# Designing an antibody against IP08861p

The target is IP08861p, from the melanogaster group, possibly just one domain of it: MSMEIRIKCREMLATALKSGNMPPGCGDPDDMAAKLEDAIYGDLNGCKVKYKNRIRSRLANLRDPKNPELRQKFLLGQITPEELSKMTPEEMASDDMKQMRQKYVQDSINAAQMAKVQGTKTDQFKCERCDKRNCSQLHIRDGDEPIITFVICDECGNRWKS

The starting design is an antibody Fv: VH: QVQLVQSGAEVKKPGASVKVSCKASGYIFLDTFMNWVRQAPGQGLEWMGEIMVPFGITYYDEKFQGRVTMTRDTSISTAYMELSRLRSDDTAVYYCARDDTSTETGLAYWGQGTTVTVSS VL: DIQMTQSPSFLSASVGDRVTITCRASQSVRDYVAWYQQKPEKAPKRLIYKASNLDSGVPSRFSGSGSGTEFTLTISSLQPEDFATYYCQQDFDWPDTFGQGTKLEIK

Structure prediction before any mutation:
């Protein structure tokens, strides 16, 4: 992997860190961008695709005007470069987005008609309420977040997150 | 739905330049890297380079270094590829193509192609 | 640069045949290989990503396999619409590189 590409990525990360108000007492964004890129490279060396995608993810999340908290916490040292380099999309999400996802998940579980839920029949899971294996599963993907699997018992209507 | 719509065919003389546009829709243009691939008549696919759309930062294949410039205009979600000092062997169809983070590998979405003919 | 070598360069087959196209990388690319179908005067269409995963809307008669340096694309029962040129591509390291192509024609 070329050193020139790494330098360009550091410049992009520094620009992303400067994309909003700089909180009082924050660290040097150029230095913090370099440390973040070093952590990403150290974690994902030898794989262009994973390195490139991680840089893209961090650029998008640090520049997100709907989630200034991530950038601010990082600039203030509340999140280390090593932590930020490995965070999942869920971990990076704003408190508002995390609450909205939790409400969506709960609403999907609670929906009496389940007409809004597109599931696939499965016998991989046993319902803890009725002890039957007649379930439907739904896989939800939000951006580059790992897939969340919901399971619904078609016998008694019990619902859980797998 | 993702769409990449390219500018029309061009006929150029040797020594001229050509600038091909690629207008994107159906996704967040600022979150992506755009690739350019060309194909000479009867030949295979040749990767030219990519542009990191958020910041305009580019990586070019060595074969095109010094002759190719990739840019974008984020206000109209459009990427550009400009090739200078054209030669007859630059006659090809030029494609823009976008990656896809969820599938990780290869170019998921392609423009329709732009035929560039270089003849004296 | 990582070289991708396809074989055969040309293949003649009949509707209903099973065909296999091979792609060899000059060094390990793990599973970062994609396969494309290209019909005359059309852009390539990705069929397979990450060596073995079928892209959305691609018929199940297409399959991919391999890792490291050797990869295959298999069509289990050829249909009339499958006569096209096929390319492999590695996306493991810069620059991206394609195989030279395999033209699949009707016998």
């Amino acid at each position: 992997m070329s050193m020139e590409i790494r330098i360009k990525c550091r410049e992009m990360l520094a620009t992303a860190l400067k994309s909003g108000n700089m909180p009082p007492g924050c660290g040097d964004p150029d230095d913090m961008a370099a440390k973040l890129e070093d952590a990403i490279y150290g974690d994902l060396n030898g794989c262009k695709v994973k390195y490139k995608n991680r840089i893209r993810s961090r650029l998008a999340n640090l520049r997100d005007p709907k989630n200034p908290e991530l950038r601010q916490k990082f600039l203030l040292g509340q999140i280390t470069p090593e932590e930020l380099s490995k965070m999942t999309p869920e971990e990076m999400a704003s408190d508002d987005m995390k609450q909205m996802r939790q409400k969506y998940v709960q609403d999907s579980i609670n929906a009496a008609q389940m007409a809004k839920v597109q599931g696939t029949k499965t016998d991989q899971f046993k319902c803890e309420r009725c002890d039957k294996r007649n379930c439907s599963q739904l896989h939800i993907r939000d951006g580059d977040e790992p897939i969340i699997t919901f399971v619904i018992c078609d016998e008694c209507g019990n619902r859980w997150k797998s | 739905q993702v769409q990449l719509v390219q500018s029309g065919a061009e006929v150029k003389k040797p020594g001229a330049s050509v600038k091909v546009s690629c207008k994107a829709s159906g996704y967040i243009f600022l979150d992506t890297f755009m690739n350019w691939v060309r194909q000479a008549p009867g030949q295979g696919l040749e990767w030219m380079g990519e542009i990191m759309v958020p910041f305009g930062i580019t990586y070019y294949d060595e074969k095109f270094q010094g002759r190719v410039t990739m840019t974008r205009d984020t206000s109209i979600s459009t990427a550009y590829m400009e090739l200078s000092r054209l030669r007859s062997d630059d006659t090809a169809v030029y494609y823009c193509a976008r990656d896809d983070t969820s599938t990780e590998t290869g170019l998921a979405y392609w423009g329709q192609g732009t035929t560039v003919t270089v003849s004296s | 640069d990582i070289q991708m070598t396809q074989s055969p360069s040309f293949l003649s087959a009949s509707v209903g045949d099973r065909v296999t196209i091979t792609c060899r990388a000059s060094q390990s690319v793990r599973d970062y290989v994609a396969w494309y179908q290209q019909k005359p005067e059309k852009a390539p269409k990705r069929l397979i990503y990450k060596a073995s995963n079928l892209d959305s809307g691609v018929p199940s008669r297409f399959s991919g396999s391999g890792s490291g340096t050797e990869f295959t694309l298999t069509i289990s029962s050829l249909q009339p619409e499958d006569f096209a040129t096929y390319y492999c591509q590695q996306d493991f390291d810069w620059p991206d590189t394609f195989g030279q192509g395999t033209k699949l024609e009707i016998k």

The site comprises helical target residues I5, K8, M12, K48 to N53, I55, R56, L59, A60 and R63, plus loop residues M1, S2, G46 and C47. It mixes positive charges with hydrophobic surface. Numbering runs sequentially along each chain. All structures and binding effects here are computed, not measured.

## Heavy-chain F33L + F55L + light-chain D93S

Q: What happens to binding with these replacements?

A: It is predicted to get much weaker. Heavy-chain F33 originally lies against target K52 and R56, and heavy-chain F55 against target M12 and L59, while light-chain D93 only grazes target K48. Leucine offers less flat surface than phenylalanine, which may matter, but the mutant cannot be placed reliably and no single replacement can be blamed.

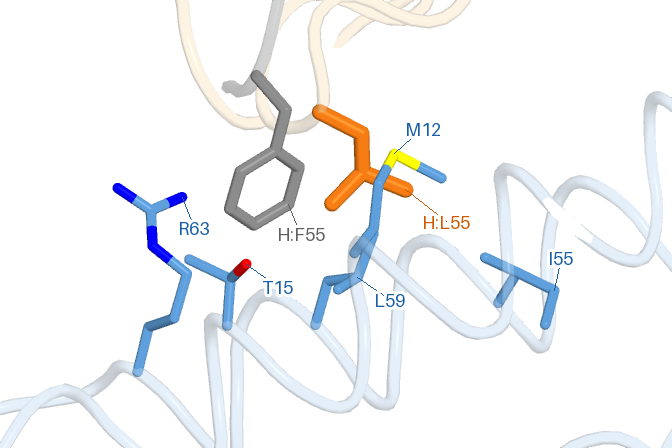
Heavy-chain F55L, old side chain gray and new orange, with target M12, L59 and R63 in blue. The close-ups each come from a single predicted structure, whose polar contacts are dashed; only those that persist from model to model count as bonds in the text.

## Heavy-chain M52N + light-chain Y32I + F92Y

Q: Does this combination weaken binding?

A: Yes, in the prediction it does. Light-chain Y32 covers target C47 and V49, whereas isoleucine hardly reaches C47. Light-chain Y92 keeps the backbone hydrogen bond with target K48 but trades packing against target G46 and C47 for a hydrogen bond to the N45 backbone. Heavy-chain position 52 makes no lasting contact either way. Lost aromatic packing plausibly outweighs the new polar contacts.

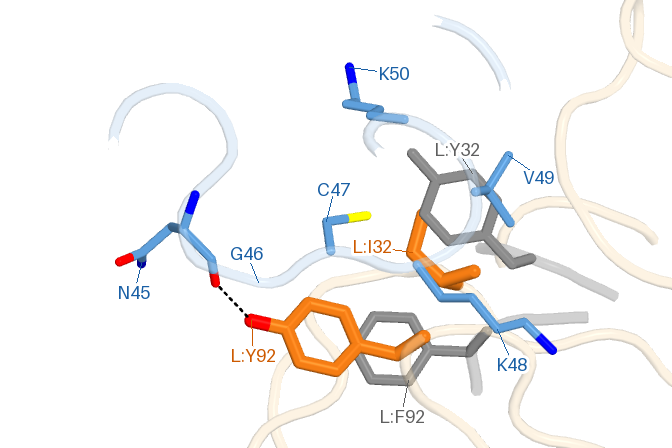
Light-chain F92Y + Y32I with target N45 to K50.

## Heavy-chain F33Y + I57T + light-chain D91G

Q: Does this mutant undermine what the best design so far does well?

A: No, its predicted binding keeps pace. Heavy-chain Y33 gives up target R56 but stays against target K52 and hydrogen-bonds to its backbone. Heavy-chain T57, branched like isoleucine, still meets target K8 and M12. Light-chain G91 loses the salt bridge to target K48, while heavy-chain D99 gains one to target K52. Gains and losses may cancel, and the starting design stays.

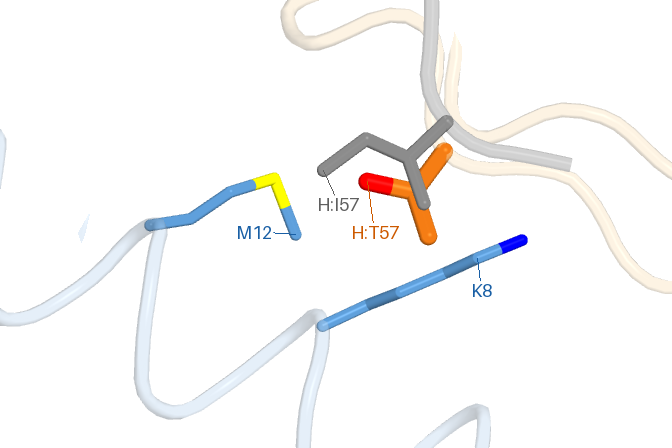
Heavy-chain I57T with target K8 and M12.

## Heavy-chain D31Y + I57E

Q: Please excuse the basic question, but what does this pair do to affinity?

A: It reduces the computed affinity. Heavy-chain position 31 goes from brushing target R56 to hydrogen-bonding it through the backbone. Heavy-chain E57 keeps target M12 but loses target K8, and the antibody shifts. Although an acid might seem suited to lysine, this spot may favor contact with the lysine's hydrocarbon stem.

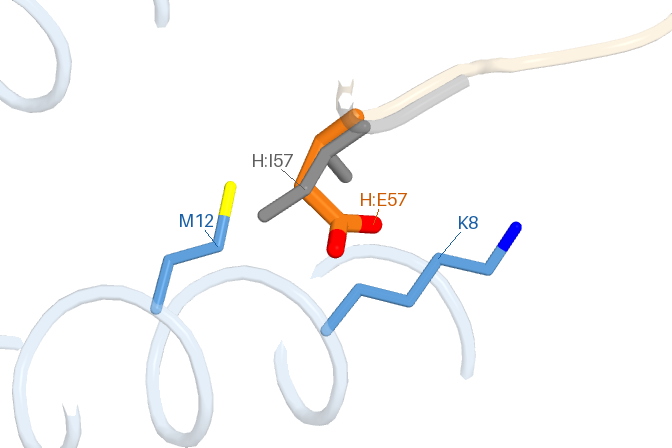
Heavy-chain I57E with target K8 and M12.

## Heavy-chain M52V + I57D

Q: What happens to binding if we go with valine and aspartate here?

A: Modelled binding gets weaker. Heavy-chain position 52 remains out of steady contact, and heavy-chain D57, like glutamate, retains target M12 without K8. The antibody shifts, and heavy-chain D99 switches its salt bridge from target R56 to K52. Both acids now appear ill suited to position 57, though neither is tested alone.

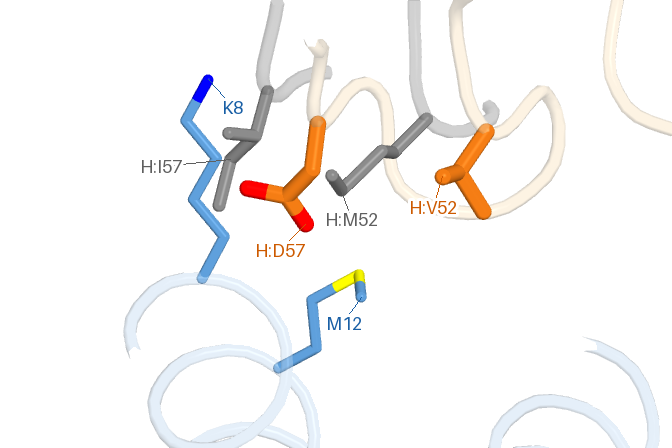
Heavy-chain I57D + M52V with target K8 and M12.

## Heavy-chain F33R + light-chain F92Y + D93K

Q: Do these replacements weaken binding?

A: Yes, a large loss is predicted. No dependable arrangement emerges, so the explanation rests on the old contacts. Heavy-chain R33 puts positive charge where a ring lay against target K52 and R56, and light-chain K93 adds more near target K48. Repulsion is a reasonable inference, although light-chain F92Y could contribute.

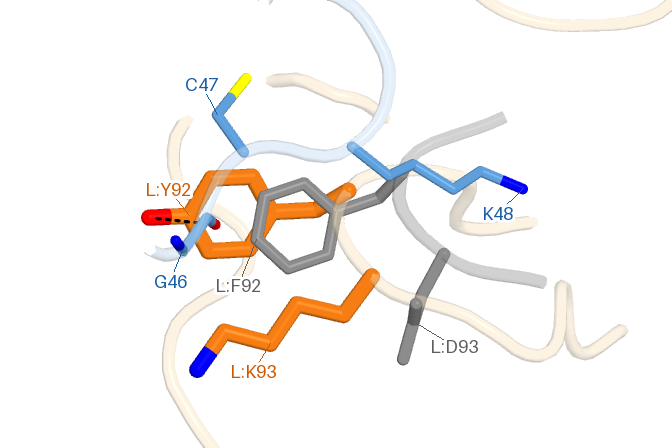
Light-chain F92Y + D93K with target G46, C47 and K48.

## Heavy-chain Y59R + light-chain D91R + W94V

Q: Does this set undermine the existing fit?

A: Yes, it is predicted to undermine it severely, leaving the binding position uncertain. Heavy-chain Y59 had rested on target I5, and light-chain W94 had spanned target M1, I5, K48 and K52, a surface probably too broad for valine. Light-chain D91R turns a salt-bridge partner of target K48 into a like charge. Any of these could hurt.

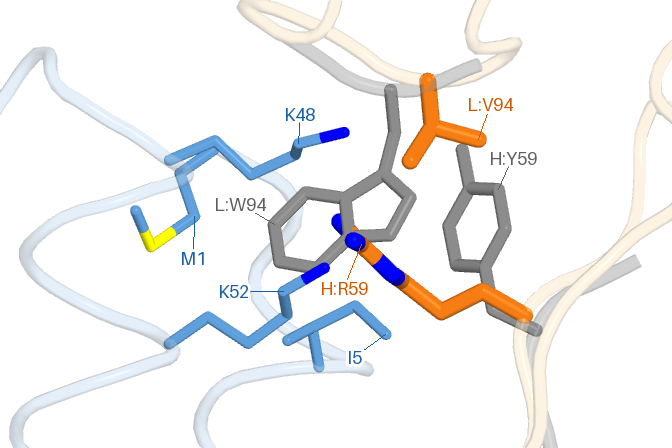
Heavy-chain Y59R + light-chain W94V with target M1, I5, K48 and K52.

## Heavy-chain M52Q + F55I + I57V

Q: What do these changes within one loop do to affinity?

A: They lower the expected affinity. Heavy-chain F55 and I57 flank target M12 and reach target L59 and K8 respectively, while heavy-chain M52 has no stable partner. Isoleucine and valine are smaller than the residues they replace and may cover this patch less well, but the mutant's placement is too uncertain to confirm that.

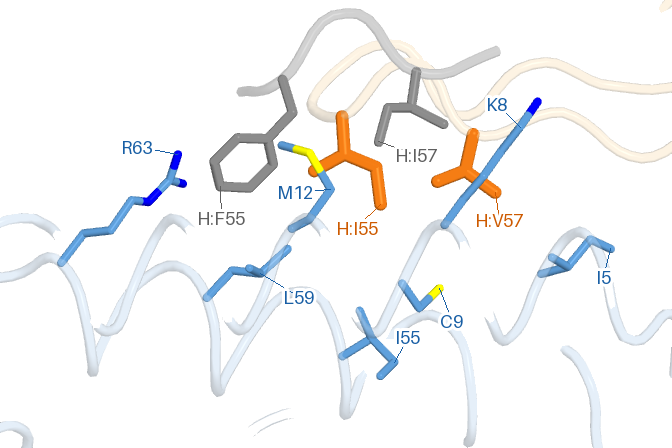
Heavy-chain F55I + I57V with target K8, M12 and L59.

## Heavy-chain F55K + G106S

Q: What happens to binding if we go with this pair?

A: It is predicted to improve, making this the best design so far, with both replacements carried forward. Heavy-chain K55 still lies against target M12 and L59, presumably through its hydrocarbon stem, despite sitting near positive target R63. Heavy-chain position 106 has no steady contact before or after.

The antibody shifts, bringing heavy-chain M52 onto target R56 and L59 and moving heavy-chain D99 from target R56 to K52, while some packing on target K8 and V49 is lost. Serine may act indirectly by restricting its loop, but the contacts do not settle which replacement helps.

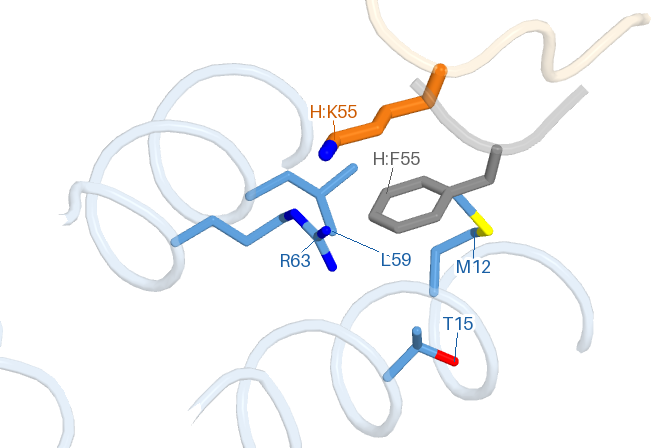
Heavy-chain F55K with target M12, L59 and R63.

## Heavy-chain D31K + P54A + S106G

Q: Does this mutant weaken binding?

A: Yes, computed binding falls. In the best design so far, heavy-chain D31 forms a salt bridge with target R56; lysine instead lies against target D142 and E145. Heavy-chain positions 54 and 106 make no persistent contact in either design. The lost bridge or the return of flexible glycine could be responsible.

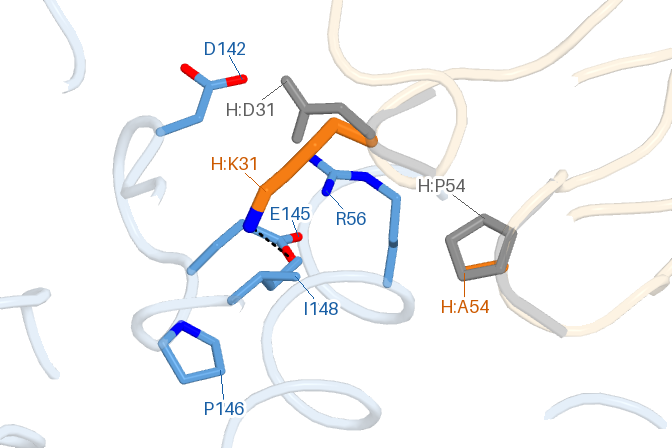
Heavy-chain D31K + P54A with target R56, D142 and E145.

## Heavy-chain I57M + D99K + light-chain F92H

Q: Do these replacements undermine the best design so far?

A: Yes, predicted binding drops sharply, with no trustworthy docking. Heavy-chain D99K reverses the charge that paired with target K52, a likely source of repulsion. The other replacements may also disturb packing, at heavy-chain 57 against target M12 and at light-chain 92 against target G46 and C47.

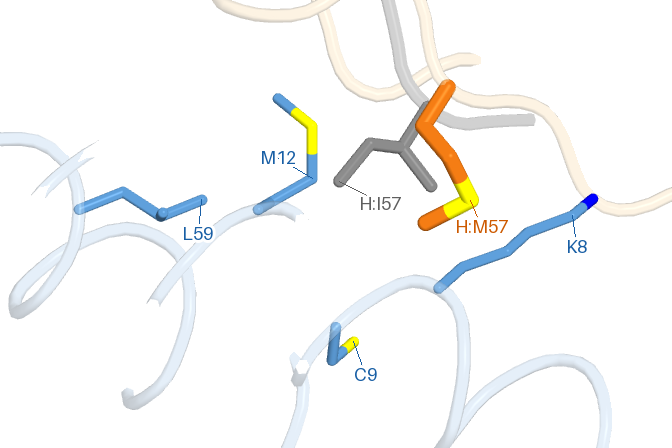
Heavy-chain I57M with target K8, C9, M12 and L59.

## Heavy-chain I57V + light-chain D91V

Q: A basic question, but what do two valines do to affinity?

A: They greatly reduce predicted affinity. At this stage heavy-chain I57 touches target M12 and light-chain D91 touches target V49; the mutant's contacts cannot be read reliably. Glycine was tolerated at light-chain 91 in another combination, so a branched hydrophobic group may be more troublesome than losing the acid. However, heavy-chain I57V also appeared in an earlier setback.

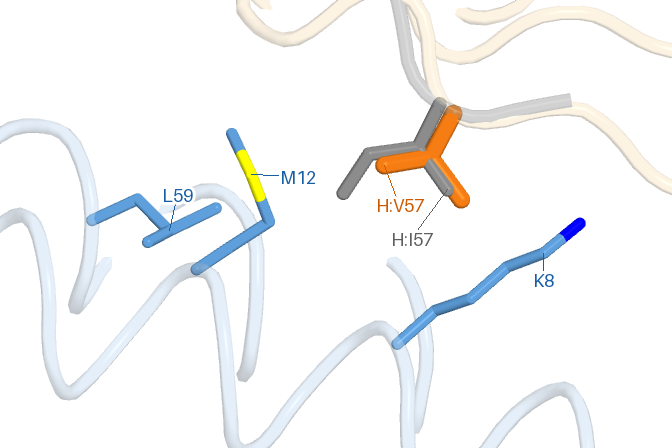
Heavy-chain I57V with target K8, M12 and L59.

## Heavy-chain D99T + light-chain F92T + D93N

Q: What happens to binding with these small polar residues?

A: It gets far weaker in the model, and no clear binding position remains. Heavy-chain T99 cannot form the salt bridge to target K52, and light-chain T92 lacks the ring that covered target G46 and C47. Light-chain D93N removes an acid that skimmed target M1 and K48. Reduced charge attraction and packing probably combine.

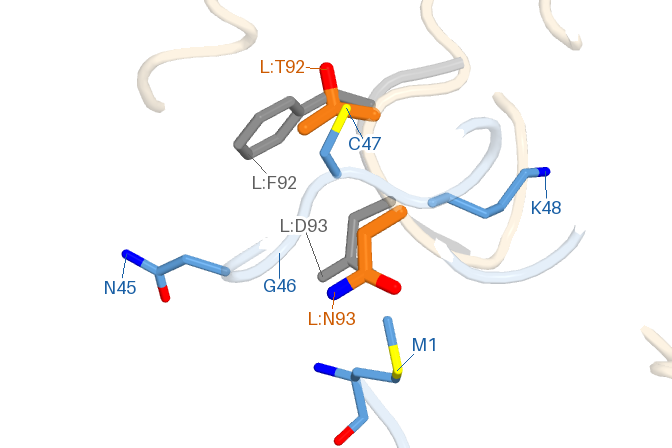
Light-chain F92T + D93N with target M1, G46, C47 and K48.

## Heavy-chain D31K + P54A + K55F

Q: Does this combination weaken binding?

A: No, it is predicted to strengthen it greatly, and all three replacements are kept. Restored heavy-chain F55 lies across target M12, L59, A60 and R63, removing the like charge beside R63. Heavy-chain I57 regains target K8, light-chain Y32 regains target V49, and heavy-chain E104 meets target N53. Heavy-chain M52 leaves target L59, and heavy-chain K31 only grazes target R56, so the former salt bridge seems dispensable.

The earlier mutant with heavy-chain D31K + P54A had K55 and G106 in that chain. The predictions therefore favor F55 and S106 together, without separating their contributions.

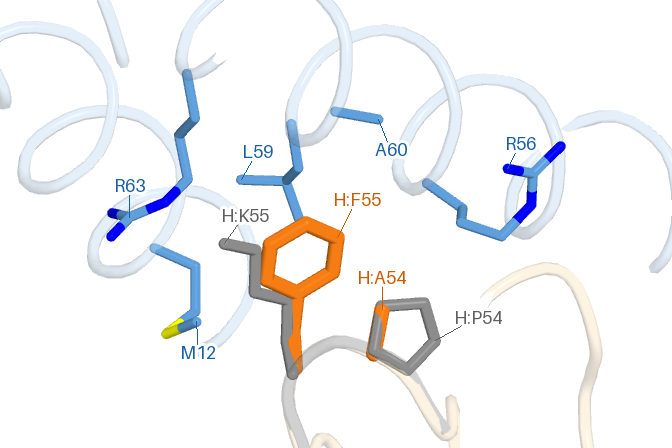
Heavy-chain K55F + P54A with target M12, L59, A60 and R63.

## Heavy-chain D99L + light-chain W94R

Q: Does this pair undermine what the best design so far does well?

A: Yes, modelled binding is far weaker. Heavy-chain L99 loses the salt bridge to target K52, and light-chain R94 abandons tryptophan's contacts with target M1, K48, Y51 and K52. The antibody docks differently, with light-chain R94 hydrogen-bonded to the target G157 backbone and against like-charged target R159. Removing an acid and adding a base probably suits the original, positive site poorly.

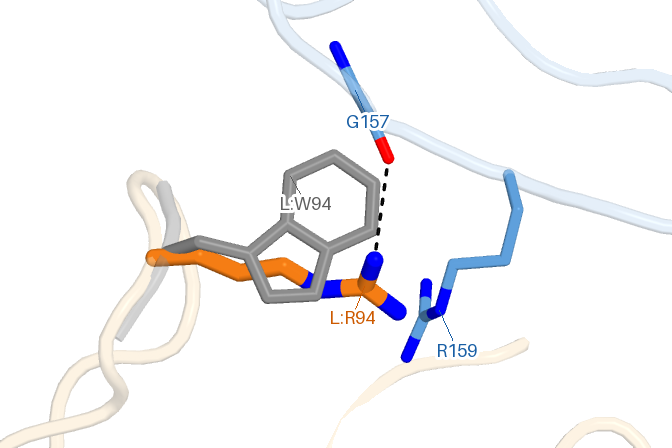
Light-chain W94R with target G157 and R159.

## Heavy-chain D31K + P54A + G106S: the resulting design

The best design overall is: VH: QVQLVQSGAEVKKPGASVKVSCKASGYIFLKTFMNWVRQAPGQGLEWMGEIMVAFGITYYDEKFQGRVTMTRDTSISTAYMELSRLRSDDTAVYYCARDDTSTETSLAYWGQGTTVTVSS VL: DIQMTQSPSFLSASVGDRVTITCRASQSVRDYVAWYQQKPEKAPKRLIYKASNLDSGVPSRFSGSGSGTEFTLTISSLQPEDFATYYCQQDFDWPDTFGQGTKLEIK

It is predicted to bind far better than the start, with a confidently modelled interface. None of its three changed residues is a main contact, so their benefit may come through loop shape or positioning.

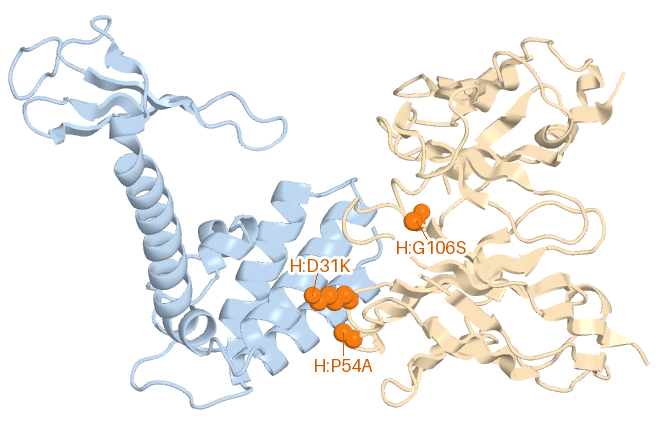
The whole complex, target pale blue and antibody pale orange, with heavy-chain D31K + P54A + G106S as orange spheres.

## What this target wants

The predictions favor acids facing the target's lysines: heavy-chain E50 with target K48 and K52, heavy-chain D99 with target K52, heavy-chain E104 with target K50, and light-chain D96 with target K48.

Around these, they favor broad aromatic side chains. Light-chain W94 covers target M1, K48, Y51 and K52, light-chain Y32 and F92 line target G46 to V49, heavy-chain F33 meets target K52, N53 and R56, and heavy-chain Y59 rests on target I5. The patch around target M12 suits phenylalanine at heavy-chain 55 and isoleucine, or possibly threonine, at 57, with heavy-chain M52 against nearby target I55 and R56. Heavy-chain K31, A54 and S106 are favored as a supporting set.

Because replacements come in groups, the warnings are tentative. The predictions argue against acids at heavy-chain 57, smaller substitutes for the contacting rings, valine at light-chain 91, loss of heavy-chain D99, and new positive charges facing target K48 and K52.